Interviewer: We start with a nanobody against a DUF695 domain-containing protein from Kingella, both numbered sequentially along the chain.

The target is: MRQKYPFFYLSTQTRDIRISVEPDRSPLDYFALEDIVARLYENGEDFVVLGYIPSAKYAQNHHYIQTTLEDDGNPQSRYLLETRIWEQNGDFKHYRTFAEFRPLMAEFKRFAELKTPTDLTQWEDVTAEFAD

The starting nanobody is: DVQLQESGGGSVQAGGSLTLSCTASGLVYNILFMGWYRQAPGKERELIATIIGRTIAVYKDSVQGRFIITRDNTGDNTKSTVTLQMNRLKPEDTAVYYCNTYDPRKHSETWGQGTRVTVSS

Predicted complex (target, then binder):
């Protein structure tokens, strides 16, 4: 099956959804996404990743944003929020922060609109955890 | 913790086929990216094929249509195997091929040791 670029994908432990991008870039059913994230632990989902694939060259070194619970066993814990940002030189940076539900969903919306995260300089740079 | 076991590889003449296999074992429930990079001598490591999640295959343009990546989604939850079928091999495909995985919950990436593929004219 021939791939059409660019596209968004949404992946969880149980679902993979390819979301084609049209010029208008109106990408997501935010109600469904909010429901998945709000019930992440209870619905058997361990993570949610939203990624953007501009071409095959960047399929693993692409922009994405993801969330899990800070503490897997505690449904009242904050969300662990991470993003991977690809730089022009071919390198990436990986950033991590913790967020409450509403700020977290706002960041997913910004990503879907291809905007940089709010106050990214305040996030922890964890790129070294992914070095070869 | 995830451990990778790679197999396959070897030498073939141009036009031939090879199959590479990579089995991830351990805490494999949350592996999102599982796929293959390659590195030719004197060149940078490049991504050639990956499975995102369970089903979304992505290929480098130069291998699309020749290589097929599949993930075995039918085994037990302690192992996950990805297979790269390489057809119509060209001398330009000569490289060391590395399996790679990403576990978002552990915030970790794991690399295989590398599998040599040599394609002769």
């Amino acid at each position: 099956m021939r791939q059409k670029y660019p596209f968004f994908y949404l992946s969880t432990q149980t679902r993979d959804i390819r979301i084609s991008v049209e010029p208008d870039r109106s990408p997501l059913d935010y109600f469904a996404l909010e429901d998945i994230v709000a019930r992440l632990y209870e619905n058997g989902e361990d993570f949610v990743v939203l990624g953007y694939i501009p071409s095959a060259k960047y399929a693993q070194n692409h922009h994405y944003i993801q969330t899990t619970l800070e503490d897997d066993g505690n449904p009242q814990s904050r969300y662990l929020l991470e993003t991977r940002i690809w730089e022009q030189n071919g390198d990436f940076k990986h950033y991590r922060t913790f967020a409450e539900f509403r700020p977290l969903m706002a960041e997913f919306k910004r990503f879907a609109e291809l905007k940089t995260p709010t106050d990214l300089t305040q996030w922890e740079d964890v790129t070294a955890e992914f070095a070869d | 913790d995830v451990q990778l076991q790679e197999s396959g590889g070897g030498s073939v003449q141009a036009g031939g086929s090879l199959t590479l296999s990579c089995t991830a074992s351990g805490l494999v429930y949350n592996i999102l990216f599982m796929g293959w990079y390659r590195q030719a001598p004197g060149k940078e490591r490049e991504l050639i094929a990956t499975i995102i999640g369970r089903t979304i295959a992505v290929y480098k343009d130069s291998v699309q249509g020749r290589f097929i990546i599949t993930r075995d989604n039918t085994g037990d939850n302690t192992k996950s195997t990805v297979t790269l079928q390489m057809n119509r091999l060209k001398p330009e495909d000569t490289a060391v091929y590395y399996c790679n995985t990403y576990d978002p919950r552990k915030h970790s990436e794991t690399w295989g040791q590398g599998t040599r593929v040599t394609v002769s004219s």

How does it sit?

Designer: The structures and binding outcomes here are all computed, and none has been measured. The nanobody lies across the target's strands and neighbouring loops. CDR1 meets target V49, H62 and Y64, while CDR2 covers target Y9 and hydrogen-bonds to D16 and Q60. CDR3 reaches target Q66, E82 and the helix residue F130.

Interviewer: For the first step, is predicted binding gained or reduced with L32F in CDR1?

Designer: Neither; it's about unchanged, so the start remains our baseline. Leucine rests against target V49, and phenylalanine also reaches Y9, S11 and F47. Touching more surface brings no evident benefit here.

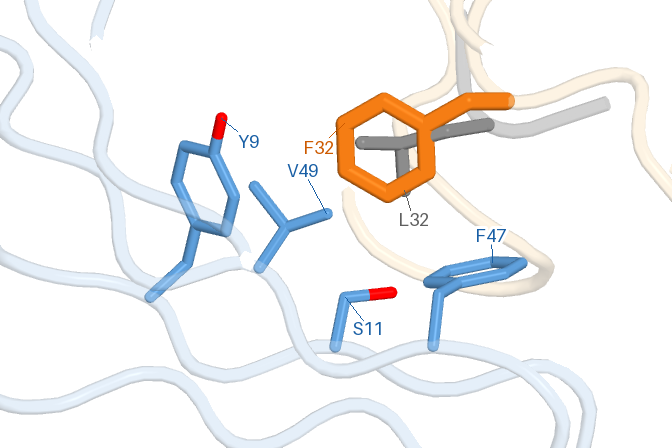
L32F beside target Y9, S11, F47 and V49, with the old side chain gray, the new one orange and target residues blue. Dashes in these pictures mark polar contacts in a single prediction; the description keeps to bonds found in a majority of the models.

Interviewer: What's the modelled binding outcome of I52W in CDR2?

Designer: A large reduction. Isoleucine sits against the target's strand residue Y9, whereas the tryptophan variant has no reliable placement. The double ring may be too bulky for that space.

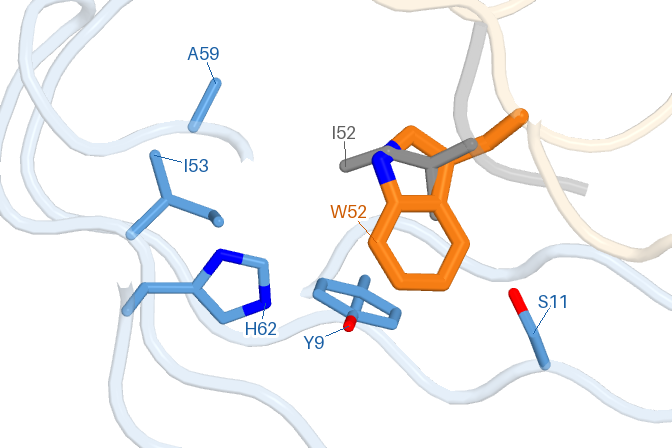
I52W overlaid on the earlier pose, near target Y9, I53 and H62.

Interviewer: What's the expected effect of T55V on binding?

Designer: Neutral, so threonine stays. It hydrogen-bonds to target D16 through both backbone and side chain, while the similarly sized valine only grazes it. The contacts don't explain why losing those bonds costs so little.

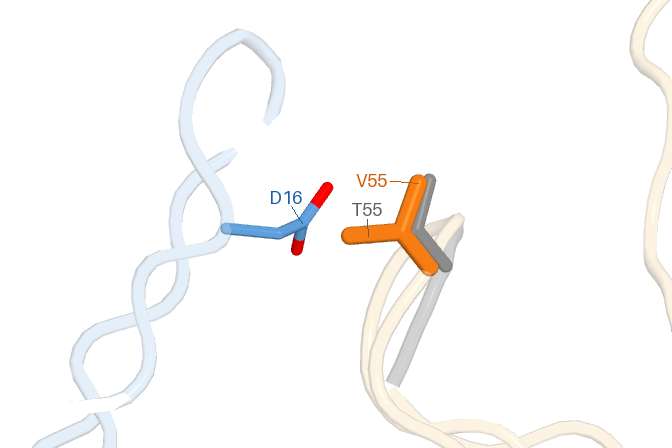
T55V next to target D16.

Interviewer: Would trading the baseline for the I31F variant improve predicted binding?

Designer: Yes, an improvement, and it becomes the baseline. Neither side chain at this CDR1 position holds a lasting contact with the target at this stage, so the reason is unclear.

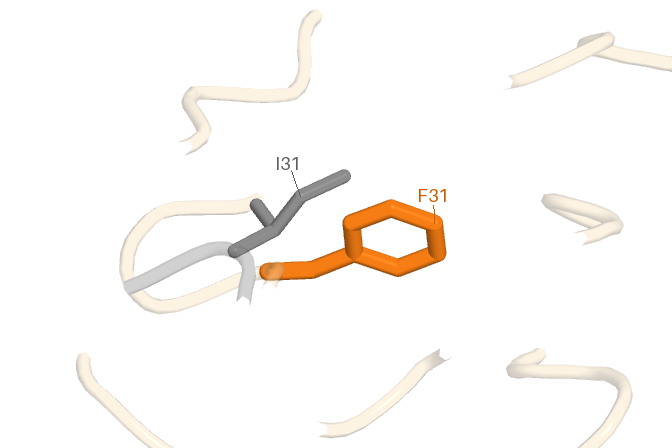
I31F, with no target residue near enough to draw.

Interviewer: Is computed binding gained or reduced with L32I and I52Y together?

Designer: Sharply reduced. In the baseline, binder L32 only brushes the target and I52 leans on target Y9; the variant finds no convincing pose. Given I52W, I suspect the aromatic ring at 52, though this step doesn't separate the swaps.

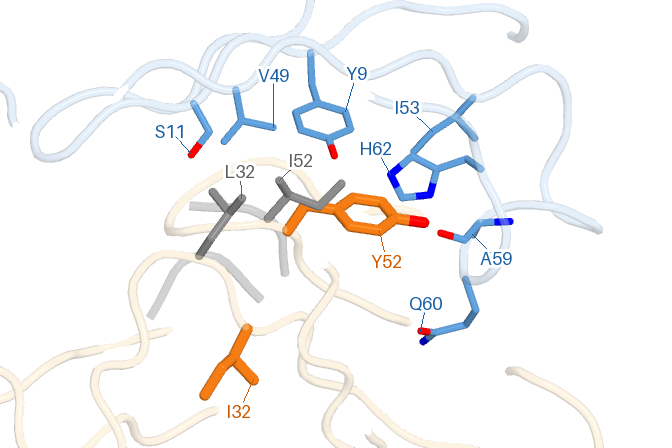
L32I and I52Y among target Y9, S11, V49 and I53.

Interviewer: What's the predicted outcome of N30G with Y102E?

Designer: An improvement, and both carry forward. In CDR3, a tyrosine that skims target Y64 and R84 becomes a glutamate forming a salt bridge with R84. Glycine in CDR1 gives up only a faint touch on target Q13. Binder F31, F33 and T50 also gain packing on target V49, Y64 and A59, respectively. The charge pairing is a plausible cause, but glycine's flexibility could contribute.

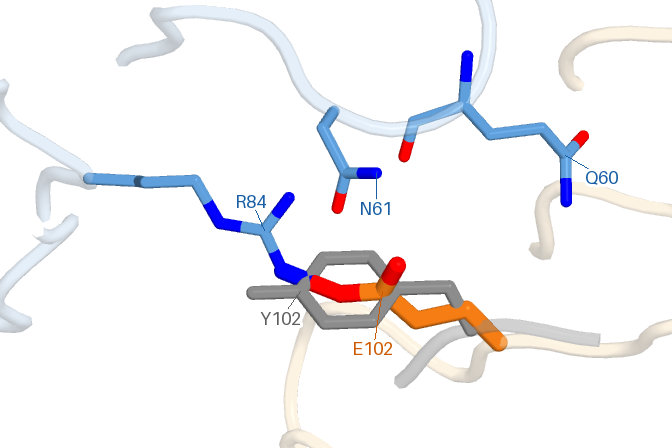
Y102E near target Q60, N61 and R84, with the old binder overlaid on the new pose.

Interviewer: What's the expected effect of R54H plus I56R?

Designer: Negative, strongly so. Binder R54 bonds through its backbone to target D16, and I56 lies against target F7, Y9 and D16. With both CDR2 swaps, the nanobody can't be placed with confidence. Putting a charge against that partly aromatic patch may be costly.

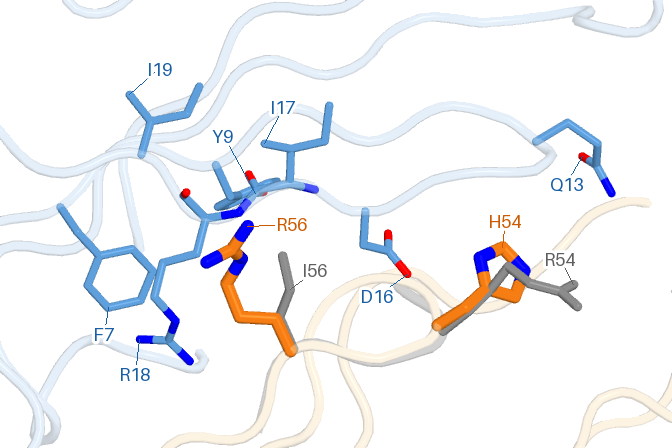
R54H and I56R overlaid on the earlier pose, near target F7, Y9, D16 and R18.

Interviewer: Would replacing the baseline with the R105M variant improve our hit?

Designer: Yes, a predicted improvement, and we keep it. Methionine retains this CDR3 position's packing on target F47 and drops a hydrogen bond to Q66. Binder F33 and N100 gain backbone hydrogen bonds to target Q60, and binder E102 settles against target F130. An uncharged, greasy side chain probably suits the F47 ring better.

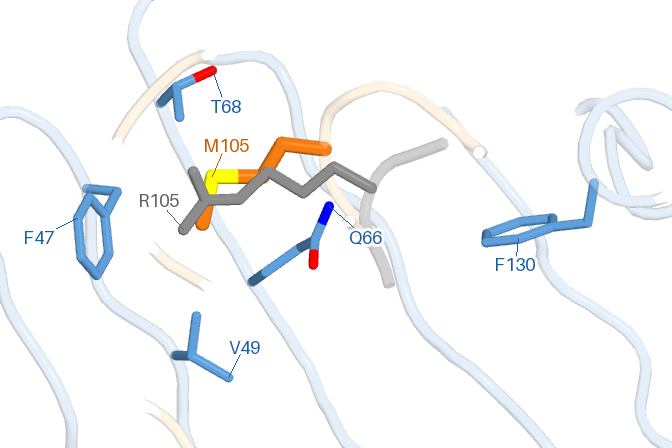
R105M beside target F47, V49, Q66 and T68.

Interviewer: Is modelled binding gained or reduced with G53S and I56T?

Designer: Greatly reduced, with no dependable pose. Binder G53 lies just within reach of target D16, where a side chain may crowd the loop. Threonine at 56 offers target F7 and Y9 less nonpolar surface than isoleucine. Either swap could be responsible.

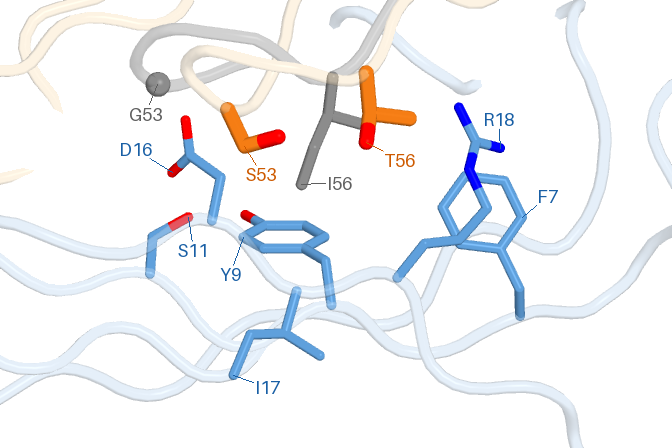
G53S and I56T overlaid on the earlier pose, near target F7, Y9, S11 and D16.

Interviewer: What's the computed binding outcome of F31M?

Designer: No meaningful shift, so F31 stays. By now it nestles against target S11, F47 and V49, and methionine covers the same residues, while binder M105 adds contact with target Q66. The patch seems to accept either a ring or a flexible hydrophobic chain.

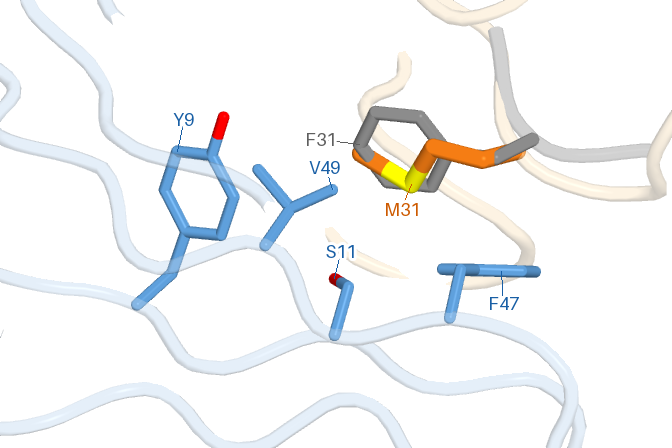
F31M beside target Y9, S11, F47 and V49.

Interviewer: And the predicted effect of I56R alone?

Designer: Strongly negative. Isoleucine's fit against target F7, Y9 and D16 gives way to an uncertain pose, so this swap is damaging even without R54H. Arginine might seem a partner for target D16, but a long, charged chain probably fits poorly beside the rings and target R18.

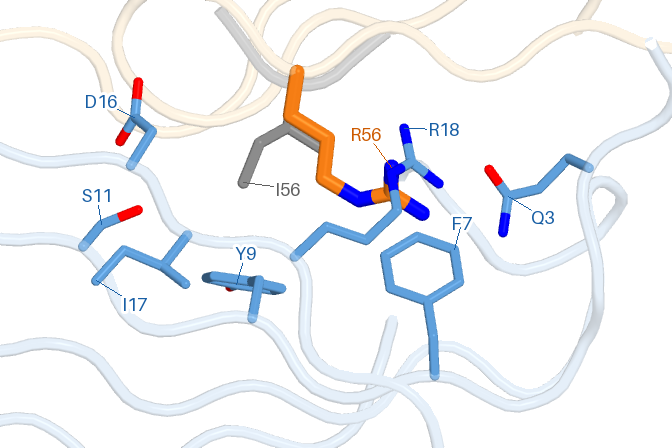
I56R overlaid on the earlier pose, near target F7, Y9, D16 and R18.

Interviewer: Would adopting F33Y and M34N in CDR1 improve expected binding?

Designer: No, a major setback. Tyrosine keeps target Y64 and hydrogen-bonds to Y9, but loses the H62 packing and the backbone bond to Q60. Asparagine loses methionine's light touch on Q60. Binder Y37 and L47 also leave Q60, and T50 leaves target A59, suggesting that the pair loosens the hold on that target loop.

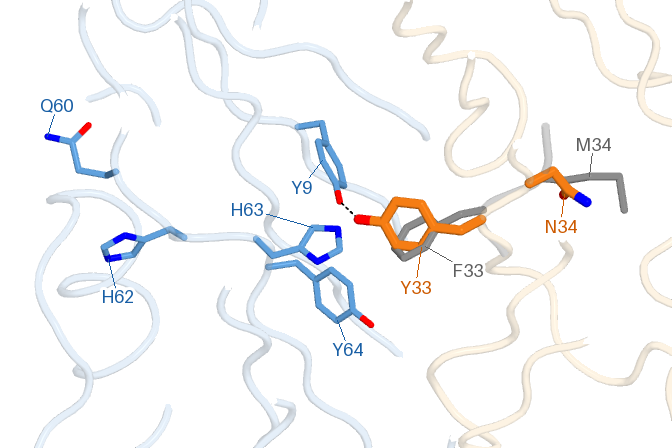
F33Y and M34N near target Y9, Q60, H62 and Y64.

Interviewer: Is predicted binding gained or reduced with E102Y and P104N?

Designer: Reduced. Tyrosine hydrogen-bonds to target Y64 and R84 but forfeits the salt bridge. Asparagine keeps proline's contacts with target Y64 and Q66 and adds a hydrogen bond to Q66, while binder F33 loses its bond to target Q60. The new bonds may not repay the loss of charge pairing or proline's rigidity.

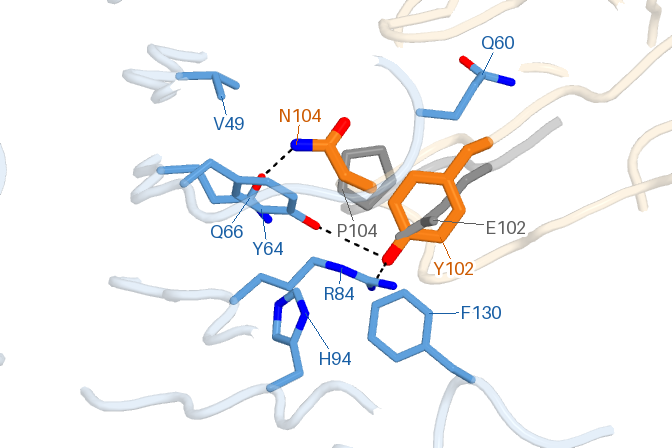
E102Y and P104N among target Y64, Q66, R84 and F130.

Interviewer: What's the modelled outcome of T50V with I56F?

Designer: A large reduction. Valine lacks threonine's hydroxyl, and position 50 loses its hydrogen bond to target Q60 and its packing on A59 and Q60, touching M1 instead. Phenylalanine at 56 keeps target Y9 and D16 but trades F7 for I17 and R18. Binder F33 and Y37 lose their Q60 contacts too. Both swaps could be unseating CDR2.

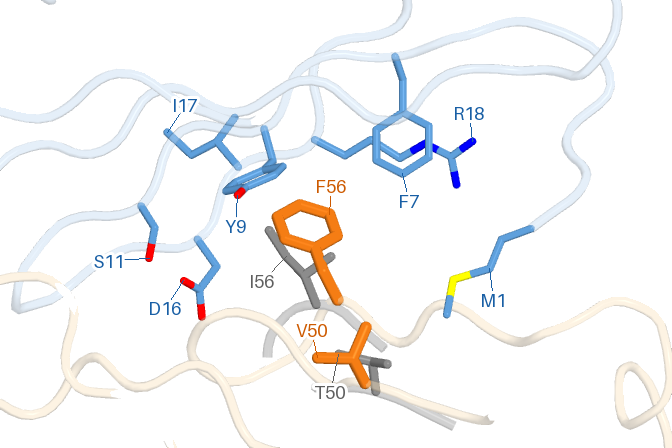
T50V and I56F near target M1, F7, Y9, D16 and R18.

Interviewer: What's the computed effect of V58E?

Designer: Negative, and by a lot. This CDR2 valine tucks against target Y5, A56 and A59, and with glutamate no trustworthy pose emerges. Burying a carboxylate among those largely nonpolar side chains is the likely problem.

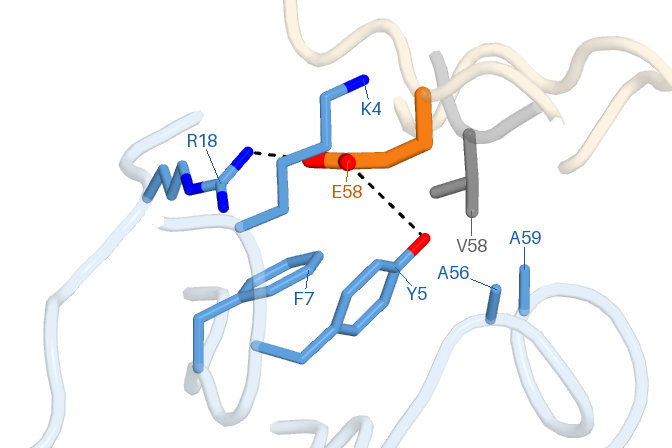
V58E near target Y5, A56 and A59.

Interviewer: Would moving to F31W plus T55S improve predicted binding?

Designer: No, a setback. Tryptophan keeps target S11, F47 and V49 and adds Y9, and serine preserves the hydrogen bonds to target D16. However, binder F33 loses its backbone bond to target Q60. The larger ring may nudge CDR1, though I can't exclude the serine.

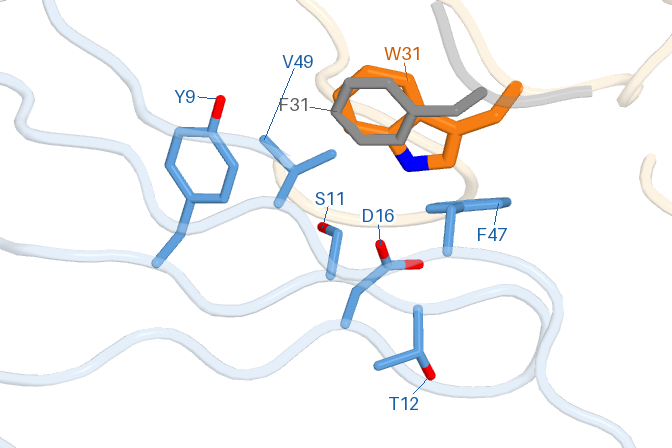
F31W beside target Y9, S11, F47 and V49.

Interviewer: Is expected binding gained or reduced with G53L and R54N?

Designer: Heavily reduced. Leucine presses on target Y9 and D16, position 54 loses its backbone bond to D16, and the nanobody shifts. Binder Y29 comes off target D46 and F47, and binder F31 off target S11. Added bulk in CDR2 may be displacing CDR1.

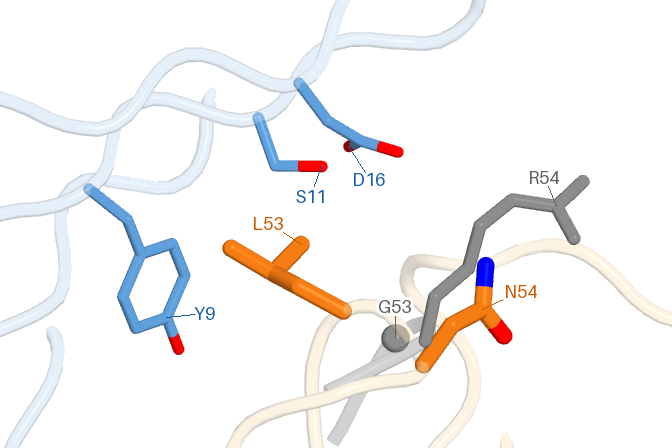
G53L and R54N near target Y9, S11 and D16, with the old binder overlaid on the new pose.

Interviewer: What's the predicted outcome of G53L by itself?

Designer: A large reduction, even with R54 intact. Where glycine hardly meets target D16, leucine lies against S11 and D16. Binder M105 gains target Q66 and T68, but F31 loses target S11, and Y37 and T50 lose packing on target Q60. Leucine seems to fit only at other contacts' expense.

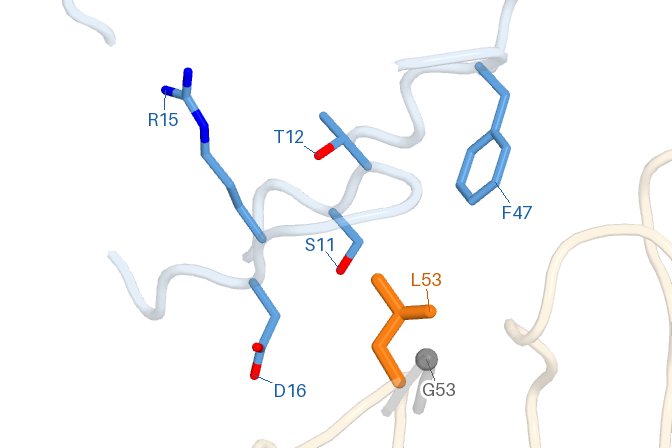
G53L beside target S11, T12, D16 and F47.

Interviewer: Which design comes out best overall?

Designer: The one carrying N30G, I31F, Y102E and R105M. It is predicted to bind far better than the start, with a confidently modelled interface.

Its sequence is: DVQLQESGGGSVQAGGSLTLSCTASGLVYGFLFMGWYRQAPGKERELIATIIGRTIAVYKDSVQGRFIITRDNTGDNTKSTVTLQMNRLKPEDTAVYYCNTEDPMKHSETWGQGTRVTVSS

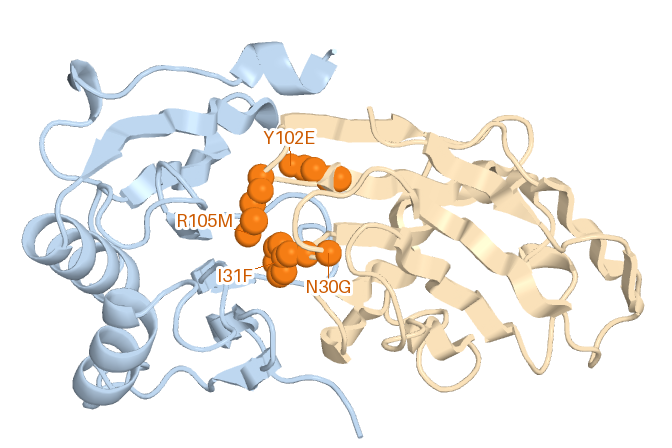
The whole final complex, with the target pale blue, the binder pale orange and side chains that differ from the start as orange spheres.

Interviewer: So what does this target want from a binder?

Designer: The predictions favor hydrophobic side chains of fitting size. Around target F47, that means phenylalanine or methionine at binder position 31 and methionine at 105. In CDR2, they favor I52 and I56 against target Y9, V58 against target Y5, A56 and A59, and glycine at 53.

For polar contacts, they favor glutamate at 102 opposite target R84, although that gain comes paired with N30G. They also favor keeping target Q60 hydrogen-bonded to binder F33, T50 and N100, whereas the hydroxyl of binder T55 appears dispensable.

They argue against large rings at 52, bulk at 53, arginine at 56 and glutamate at 58. Be wary, too, of swaps that add local contacts while disturbing those around target Q60, since these repeatedly come with weaker predicted binding.